# Binder variants against a CMP/dCMP-type deaminase domain-containing protein

The target was a CMP/dCMP-type deaminase domain-containing protein.

Target sequence: MDNYRPPTDFYFLRMAYLVSERGTCARRKVGCVFVNKRNHVIATGYNGNPSGFIHCINQPCDGAKSKSGEDLDKCQAIHAEQNALLQCKDVYDIDRVYTTLEPCVHCIKLLLNTSAKQIIFGEKYVHDLARSLWEISGRGYTYINKKVIVDKIN

Starting binder: MLEEVALQILKLAKKKMGGDKYDVRLMAAEDASGKEKIRFYRLKKGSDDDADEKPYDFDEDGSPEVKKLFGDEEDYEELKKLFKLIMKLAKQ

Predicted structure:
């Protein structure tokens, strides 16, 4: 009988979804996990207002009231990737970034200045500039379609 | 139907890429341009070391590395047929 172990990309992406459950943004909860070459989790982050601010789910900010993709610069929430970067002790130990939502251009610019080799995400949110900028770096960028994941067999 | 096709692909991949030493898993994925692929994960059986897992990407243009592991042209052509089917079903 073979021991079942989920693939690492699925395992860490699911971990990012677990992290996202703590998100405080009323519009969308996002979670992010940084993993090194040894498959150690070296940082996590979820979206939320800066420390000491009122959480968005308790008092929605202007960005949370807007339609998706509009007025993103009005949202007070710190992105999951940004919070993970703030908690990461060595941004040059990052190998892979797992995030529940496709990163915005601001997060992409920050991540480009780290050792991150790949971004893996579970929900698309198209930012043409963000995709183009990361692609030019030659680093990995992968959407995983959760509808087709074989993580349990037999 | 989607799960059934995924299991057929997995059975074939376990036979051709796995053998006695490796287990095989798969996920559907897309690259930055939106090109659809299957990412196979080949994991050495009995290993506690996650670093022994190796990914192999397979898309509509195939994969030289996967073809080499399959060896048999008939089985590799069957993989290509199943790939087209599962990608079609995954979009429904």
């Amino acid at each position: 009988m073979d021991n079942y172990r989920p693939p690492t990309d699925f395992y860490f992406l699911r971990m990012a979804y677990l992290v996202s459950e703590r998100g405080t943004c009323a519009r969308r909860k996002v979670g992010c996990v940084f993993v090194n070459k040894r498959n150690h989790v070296i940082a996590t982050g979820y979206n939320g207002n800066p420390s000491g601010f009122i959480h968005c789910i308790n008092q929605p900010c202007d960005g949370a009231k807007s339609k998706s993709g509009e007025d993103l610069d009005k949202c007070q929430a710190i992105h999951a990737e940004q919070n993970a970067l703030l908690q990461c002790k060595d941004v040059y130990d990052i190998d892979r970034v797992y995030t529940t939502l496709e990163p915005c251009v601001h997060c992409i610019k920050l991540l480009l200045n780290t050792s991150a080799k790949q971004i893996i995400f579970g929900e698309k949110y198209v930012h043409d500039l963000a995709r183009s900028l990361w692609e030019i770096s030659g680093r990995g960028y992968t959407y995983i379609n959760k509808k087709v994941i074989v993580d349990k067999i037999n | 139907m989607l799960e059934e096709v995924a299991l057929q692909i997995l059975k074939l991949a376990k036979k051709k890429m796995g053998g006695d030493k490796y287990d095989v898993r798969l996920m559907a994925a897309e690259d930055a341009s939106g090109k659809e692929k299957i990412r196979f994960y080949r994991l050495k059986k009995g290993s506690d070391d996650d670093a022994d897992e190796k990914p192999y990407d397979f898309d509509e243009d195939g994969s030289p590395e996967v073809k080499k592991l399959f060896g048999d042209e008939e089985d590799y052509e069957e993989l290509k047929k199943l790939f087209k089917l599962i990608m079609k079903l995954a979009k429904q």

Every structure and binding outcome here came from prediction, and none was measured.

## Trial 1: Met27→Tyr/Ser47→Glu

The binder's Met27, in its first strand, lay against target Asp9, Phe10, Ile144 and Ile149, while its loop residue Ser47 made a backbone hydrogen bond to target Arg5. Together, the swaps were predicted to diminish binding, so the starting binder remained the parent sequence, the best so far and the basis for the next trial.

The variant could not be placed reliably on the target. Tyrosine may have been too bulky for the site, but neither swap was tested alone.

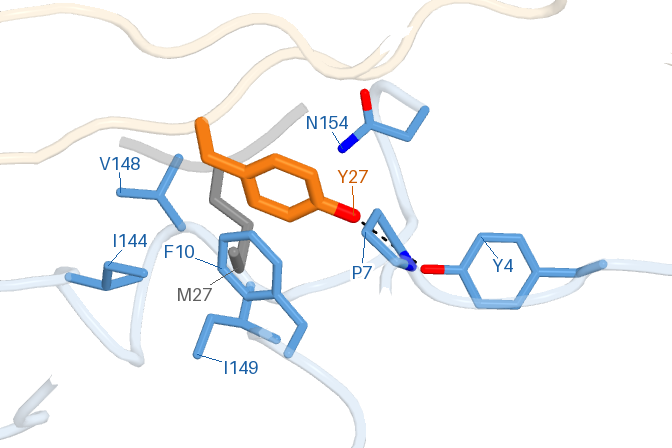
Met27→Tyr, with the old side chain in gray, the new one in orange, and target residues including Phe10, Ile144 and Ile149 in blue. Throughout, dashed lines are the polar contacts of just the one model drawn; the text goes by what most predictions agree on, which may be fewer bonds.

## Trial 2: Ala32→Tyr

Ala32, in a binder loop, touched target Tyr141, and their backbones shared a hydrogen bond. Tyrosine left predicted binding about the same and was not kept.

It contacted target Tyr141 and Glu135, and hydrogen bonds to target Arg131 and Glu135 replaced the original one. Gains and losses may have balanced.

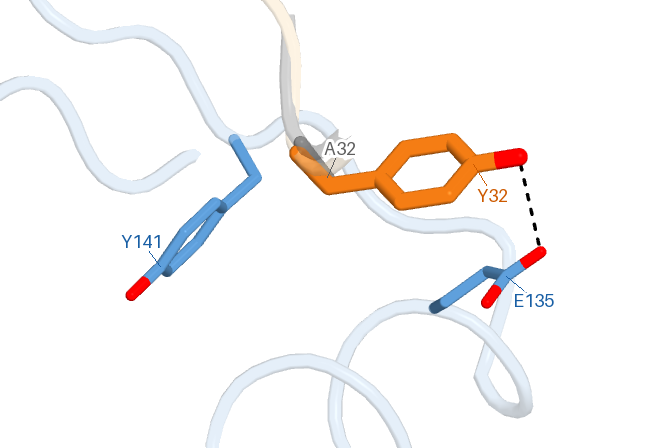
Ala32→Tyr beside target Glu135 and Tyr141.

## Trial 3: Ala32→Lys

The same binder alanine, next to target Tyr141, became lysine. This swap was predicted to destabilize the complex and was dropped.

No dependable binding geometry emerged. Since the larger tyrosine had been tolerated, size seemed a less likely cause than a positive charge near target Arg131.

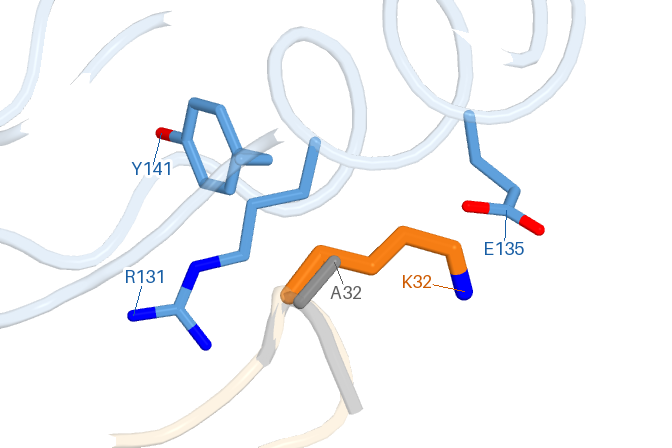
Ala32→Lys with target Arg131, Glu135 and Tyr141.

## Trial 4: Asp23→Glu/Glu53→Gly

The binder's Asp23 had no consistent partner, whereas Glu53, in its third strand, touched target Pro7 and Thr8 and hydrogen-bonded to the latter. Predicted binding held steady, and the parent sequence stood.

Glu23 only grazed target Asn3, and Gly53 made no lasting contact. The bonds to Thr8 therefore appeared dispensable, unless Glu23 compensated for them.

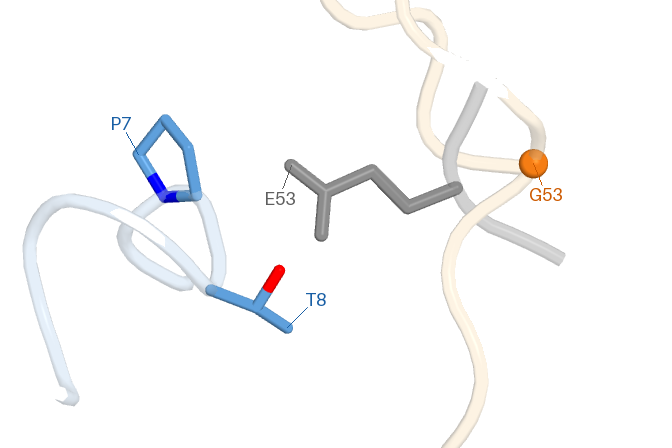
Glu53→Gly with target Pro7 and Thr8.

## Trial 5: Leu10→Ala/Ser33→Lys

Leu10, in the binder's first helix, rested on target Ile153, while its loop residue Ser33 had no steady contact. The pair was predicted to boost binding and entered the parent sequence.

Ala10 touched both Val150 and Ile153 of the target, and Lys33 formed a salt bridge with target Glu135. Binder Arg25 and Asp50 gained hydrogen bonds to target Asp151 and Asn39, respectively, while binder Met27 lost contact with target Asp9. Closer helix packing or the new charge pair could have helped, but this trial could not separate them.

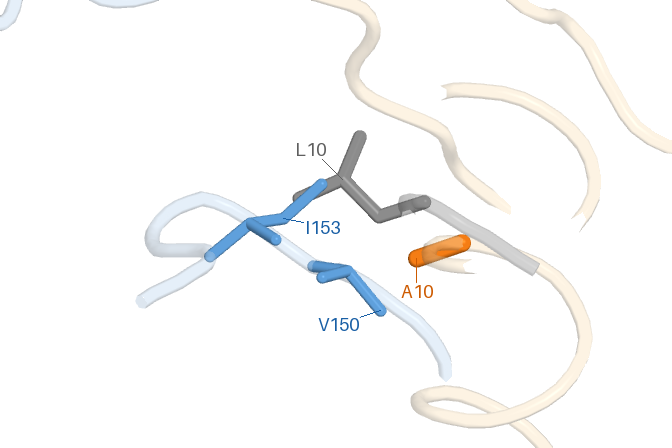
Leu10→Ala with target Val150 and Ile153.

## Trial 6: Lys33→Gly

This swap removed the binder side chain that paired with target Glu135. The complex was predicted to be about as stable as before, and Lys33 stayed.

The salt bridge vanished, although binder Ala32 now touched Glu135. A solvent-exposed charge pair often contributes little, and the result suggested that Ala10 accounted for more of the preceding gain.

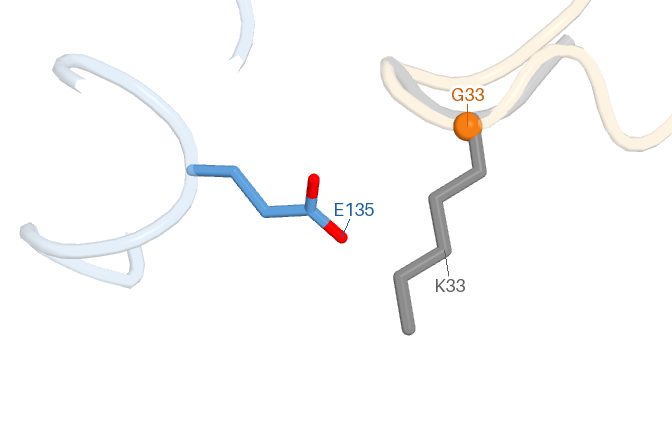
Lys33→Gly beside target Glu135.

## Trial 7: Ala29→Ile

Ala29, in the binder's first strand, only brushed the target stretch from Thr142 to Asn145. Isoleucine was predicted to stabilize the complex and was carried forward.

Ile29 settled against target Thr142 and Ile144, and the backbone hydrogen bond between binder Ala32 and target Tyr141 reappeared. Branched and hydrophobic, isoleucine suits strands, and it probably covered surface that alanine could scarcely reach.

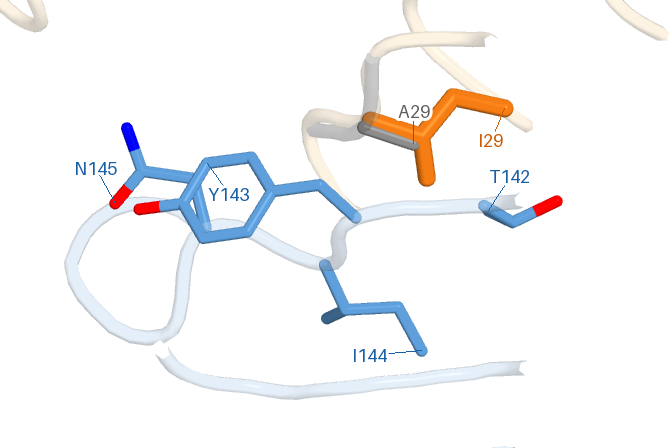
Ala29→Ile with target Thr142, Tyr143, Ile144 and Asn145.

## Trial 8: Gln92→Glu

The binder's last residue, Gln92, made glancing contact with target Lys147. Glutamate made little difference to predicted binding and was not adopted.

The contact stayed marginal, with no salt bridge despite the opposite charges. The chain end may have been too mobile to hold one.

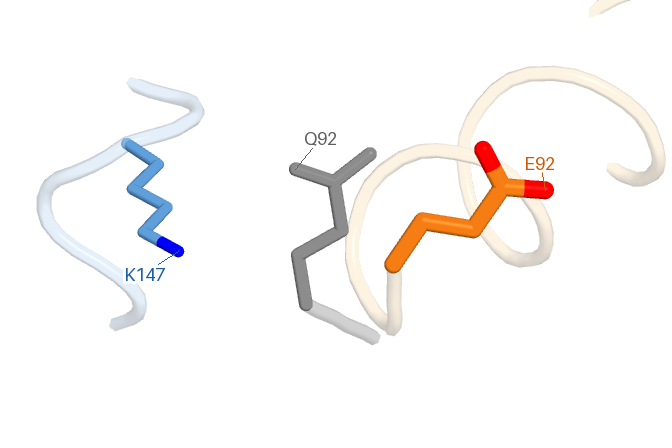
Gln92→Glu near target Lys147.

## Trial 9: Gln92→Phe

The same binder glutamine, just within reach of target Lys147, became phenylalanine. Predicted binding was again essentially unchanged, so Gln92 remained.

Phe92 lay against target Tyr143 and Asn145 and made a backbone hydrogen bond to target Lys124. The structure did not explain why these added contacts brought no benefit.

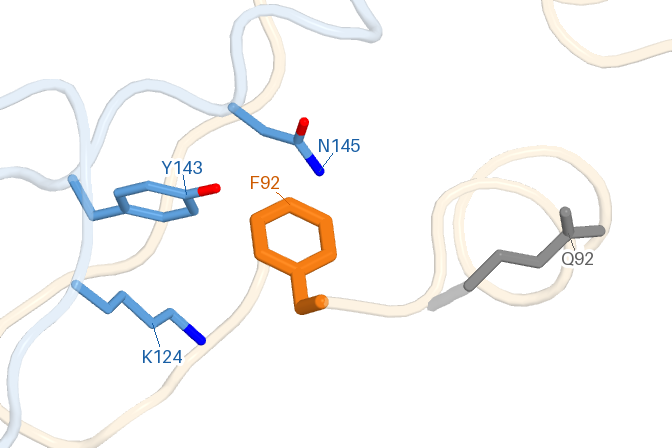
Gln92→Phe with target Lys124, Tyr143 and Asn145, the old binder superimposed on the new pose.

## Trial 10: Glu53→Arg

This swap reversed the charge of the binder residue that touched target Pro7 and hydrogen-bonded to target Thr8. It was predicted to diminish binding, and the parent sequence kept Glu53.

Arg53 sat close to target Arg5, which lost its salt bridge to binder Asp50. Because glycine had been tolerated here in trial 4, repulsion seemed a better explanation than the loss of glutamate's own contacts.

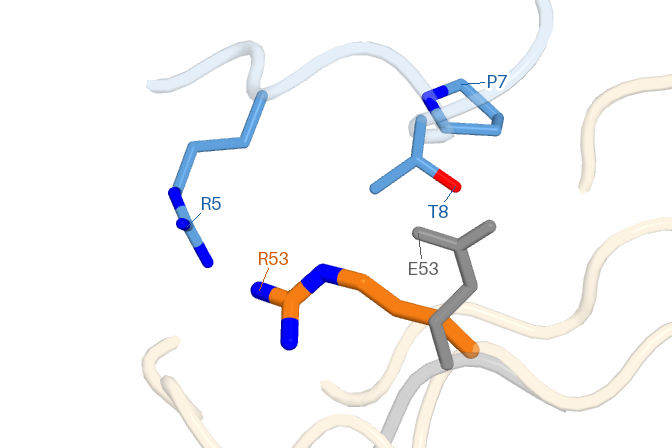
Glu53→Arg with target Arg5, Pro7 and Thr8.

## Trial 11: Tyr41→Arg

Tyr41, in the binder's second strand, leaned on target Pro7 and Asp9 and hydrogen-bonded to the aspartate. Arginine was predicted to destabilize the complex and was discarded.

Arg41 hardly reached Asp9. Binder Arg39 also lost its salt bridge to that residue, and binder Arg25 lost contact with target Tyr4. The ring probably organized this patch in a way that another flexible, positive side chain could not.

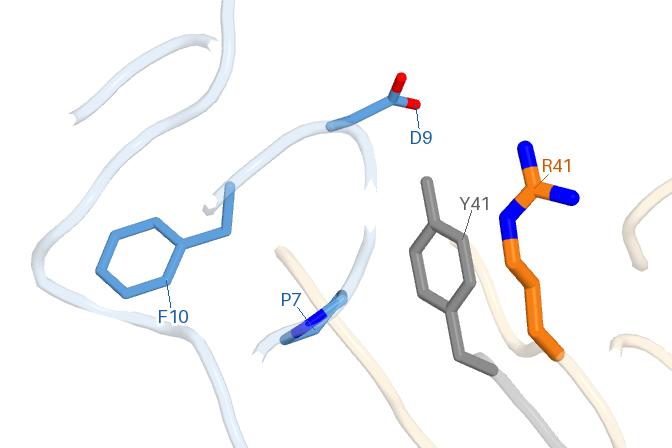
Tyr41→Arg with target Pro7, Asp9 and Phe10.

## Trial 12: Lys14→Gln

Lys14, in the binder's first helix, contacted target Ile153. The swap was predicted to boost binding and joined the parent sequence.

Gln14 touched the same isoleucine, while binder Ala32 lost its backbone hydrogen bond to target Tyr141, so the contacts did not explain the gain. A neutral side chain may have been easier to accommodate beside a hydrophobic one.

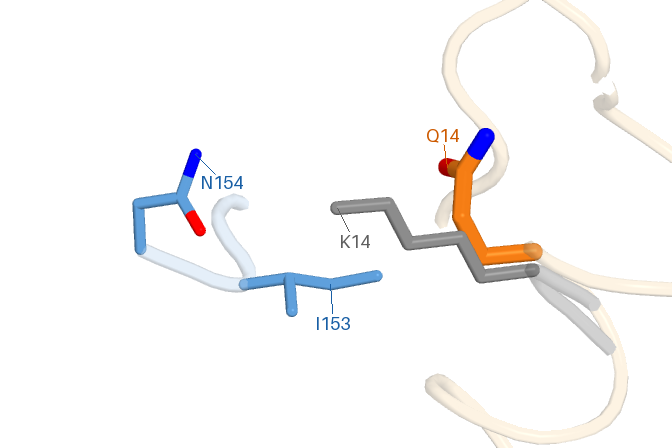
Lys14→Gln with target Ile153 and Asn154.

## Trial 13: Leu2→Asn

Near the start of that helix, binder Leu2 nestled against target Lys147 and Val148. Asparagine was predicted to diminish binding, so leucine was retained.

Asn2 made no consistent contact. Its short, polar side chain was presumably a poor match for the valine and the lysine's hydrocarbon stem.

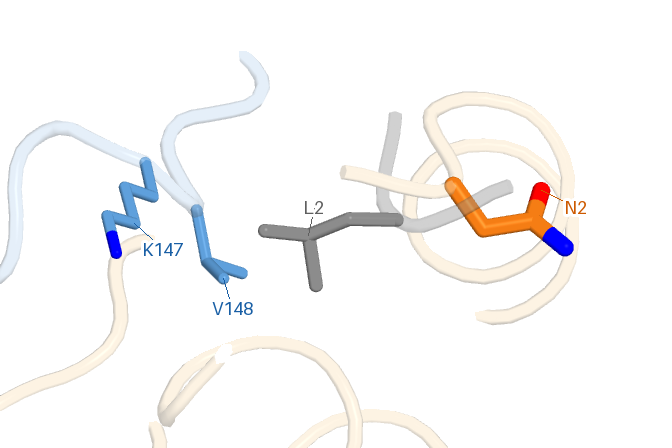
Leu2→Asn with target Lys147 and Val148.

## Trial 14: Met27→Ala

In the parent sequence, Met27 touched target Phe10, Ile144 and Ile149. Trimming it to alanine was predicted to stabilize the complex, and the swap was kept.

Ala27 still touched Phe10 and Ile149 but gained no partners. A smaller side chain may have relieved crowding, which would also fit the result for the tyrosine-containing pair in trial 1.

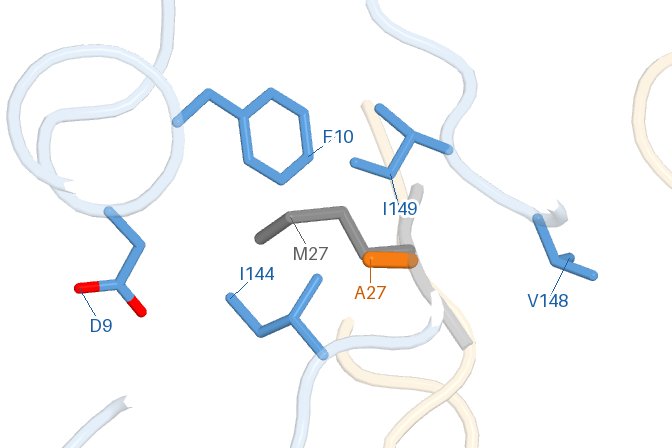
Met27→Ala among target residues including Phe10, Ile144 and Ile149.

## Trial 15: Arg25→His

Arg25, in the binder's first strand, contacted target Tyr4, Pro7, Val150 and Asp151, with a hydrogen bond to the Asp151 backbone. Histidine left predicted stability much the same, and Arg25 stayed.

His25 preserved all of these except the Val150 contact. Packing and hydrogen bonding thus seemed to matter more here than a full positive charge.

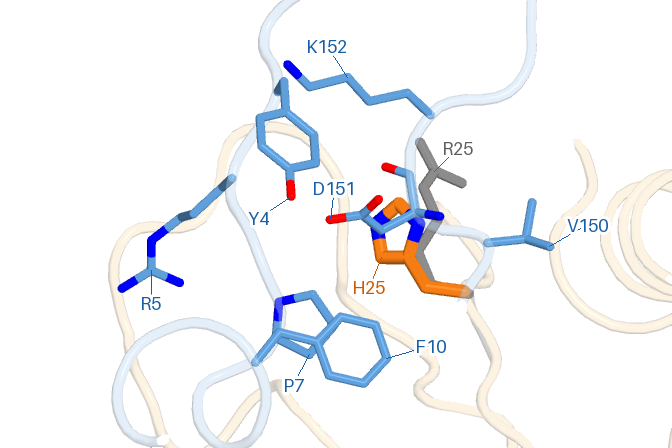
Arg25→His among target residues including Tyr4, Pro7, Val150 and Asp151.

## The final design

The best design came from trial 14 and carried Leu10→Ala/Lys14→Gln/Met27→Ala/Ala29→Ile/Ser33→Lys. It was predicted to bind far better than the starting binder, with a confidently modelled interface.

Final binder: MLEEVALQIAKLAQKKMGGDKYDVRLAAIEDAKGKEKIRFYRLKKGSDDDADEKPYDFDEDGSPEVKKLFGDEEDYEELKKLFKLIMKLAKQ

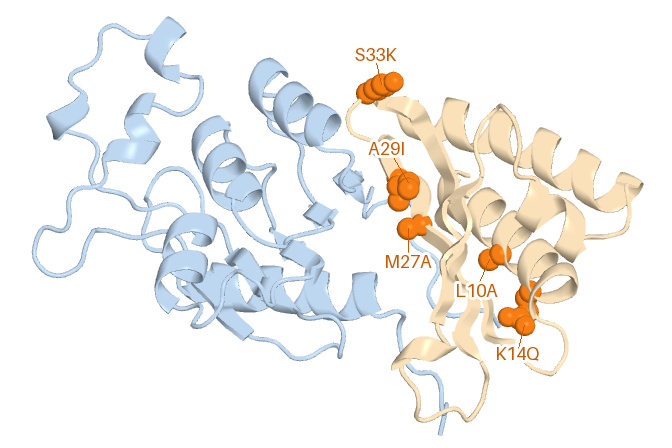
The final complex, with the target in pale blue, the binder in pale orange, and side chains that differ from the start as orange spheres.

## What this target wants from a binder

The predictions favored a binder strand paired with the target's C-terminal stretch. Binder Leu26, Ala28 and Glu30 supplied backbone hydrogen bonds to target Val150, Val148, Asn145 and Tyr143, and Glu30 added a salt bridge to target Lys124. Along this strand, the preferred side chains were small at position 27 and branched and hydrophobic at 29.

On the binder's first helix, the predictions favored hydrophobic Leu2 against target Val148, with neutral Gln14 and probably a small residue at 10 against target Ile153. Facing the target's N-terminal segment, they favored the binder's aromatic Tyr41, alongside salt bridges from binder Arg39 and Asp50 to target Asp9 and Arg5, respectively. Binder positions 25, 33 and 92 tolerated the alternatives tried.

The swaps to avoid, by these predictions, were those putting a positive charge at binder position 32, 41 or 53, a short polar residue at 2, and possibly a bulky ring at 27.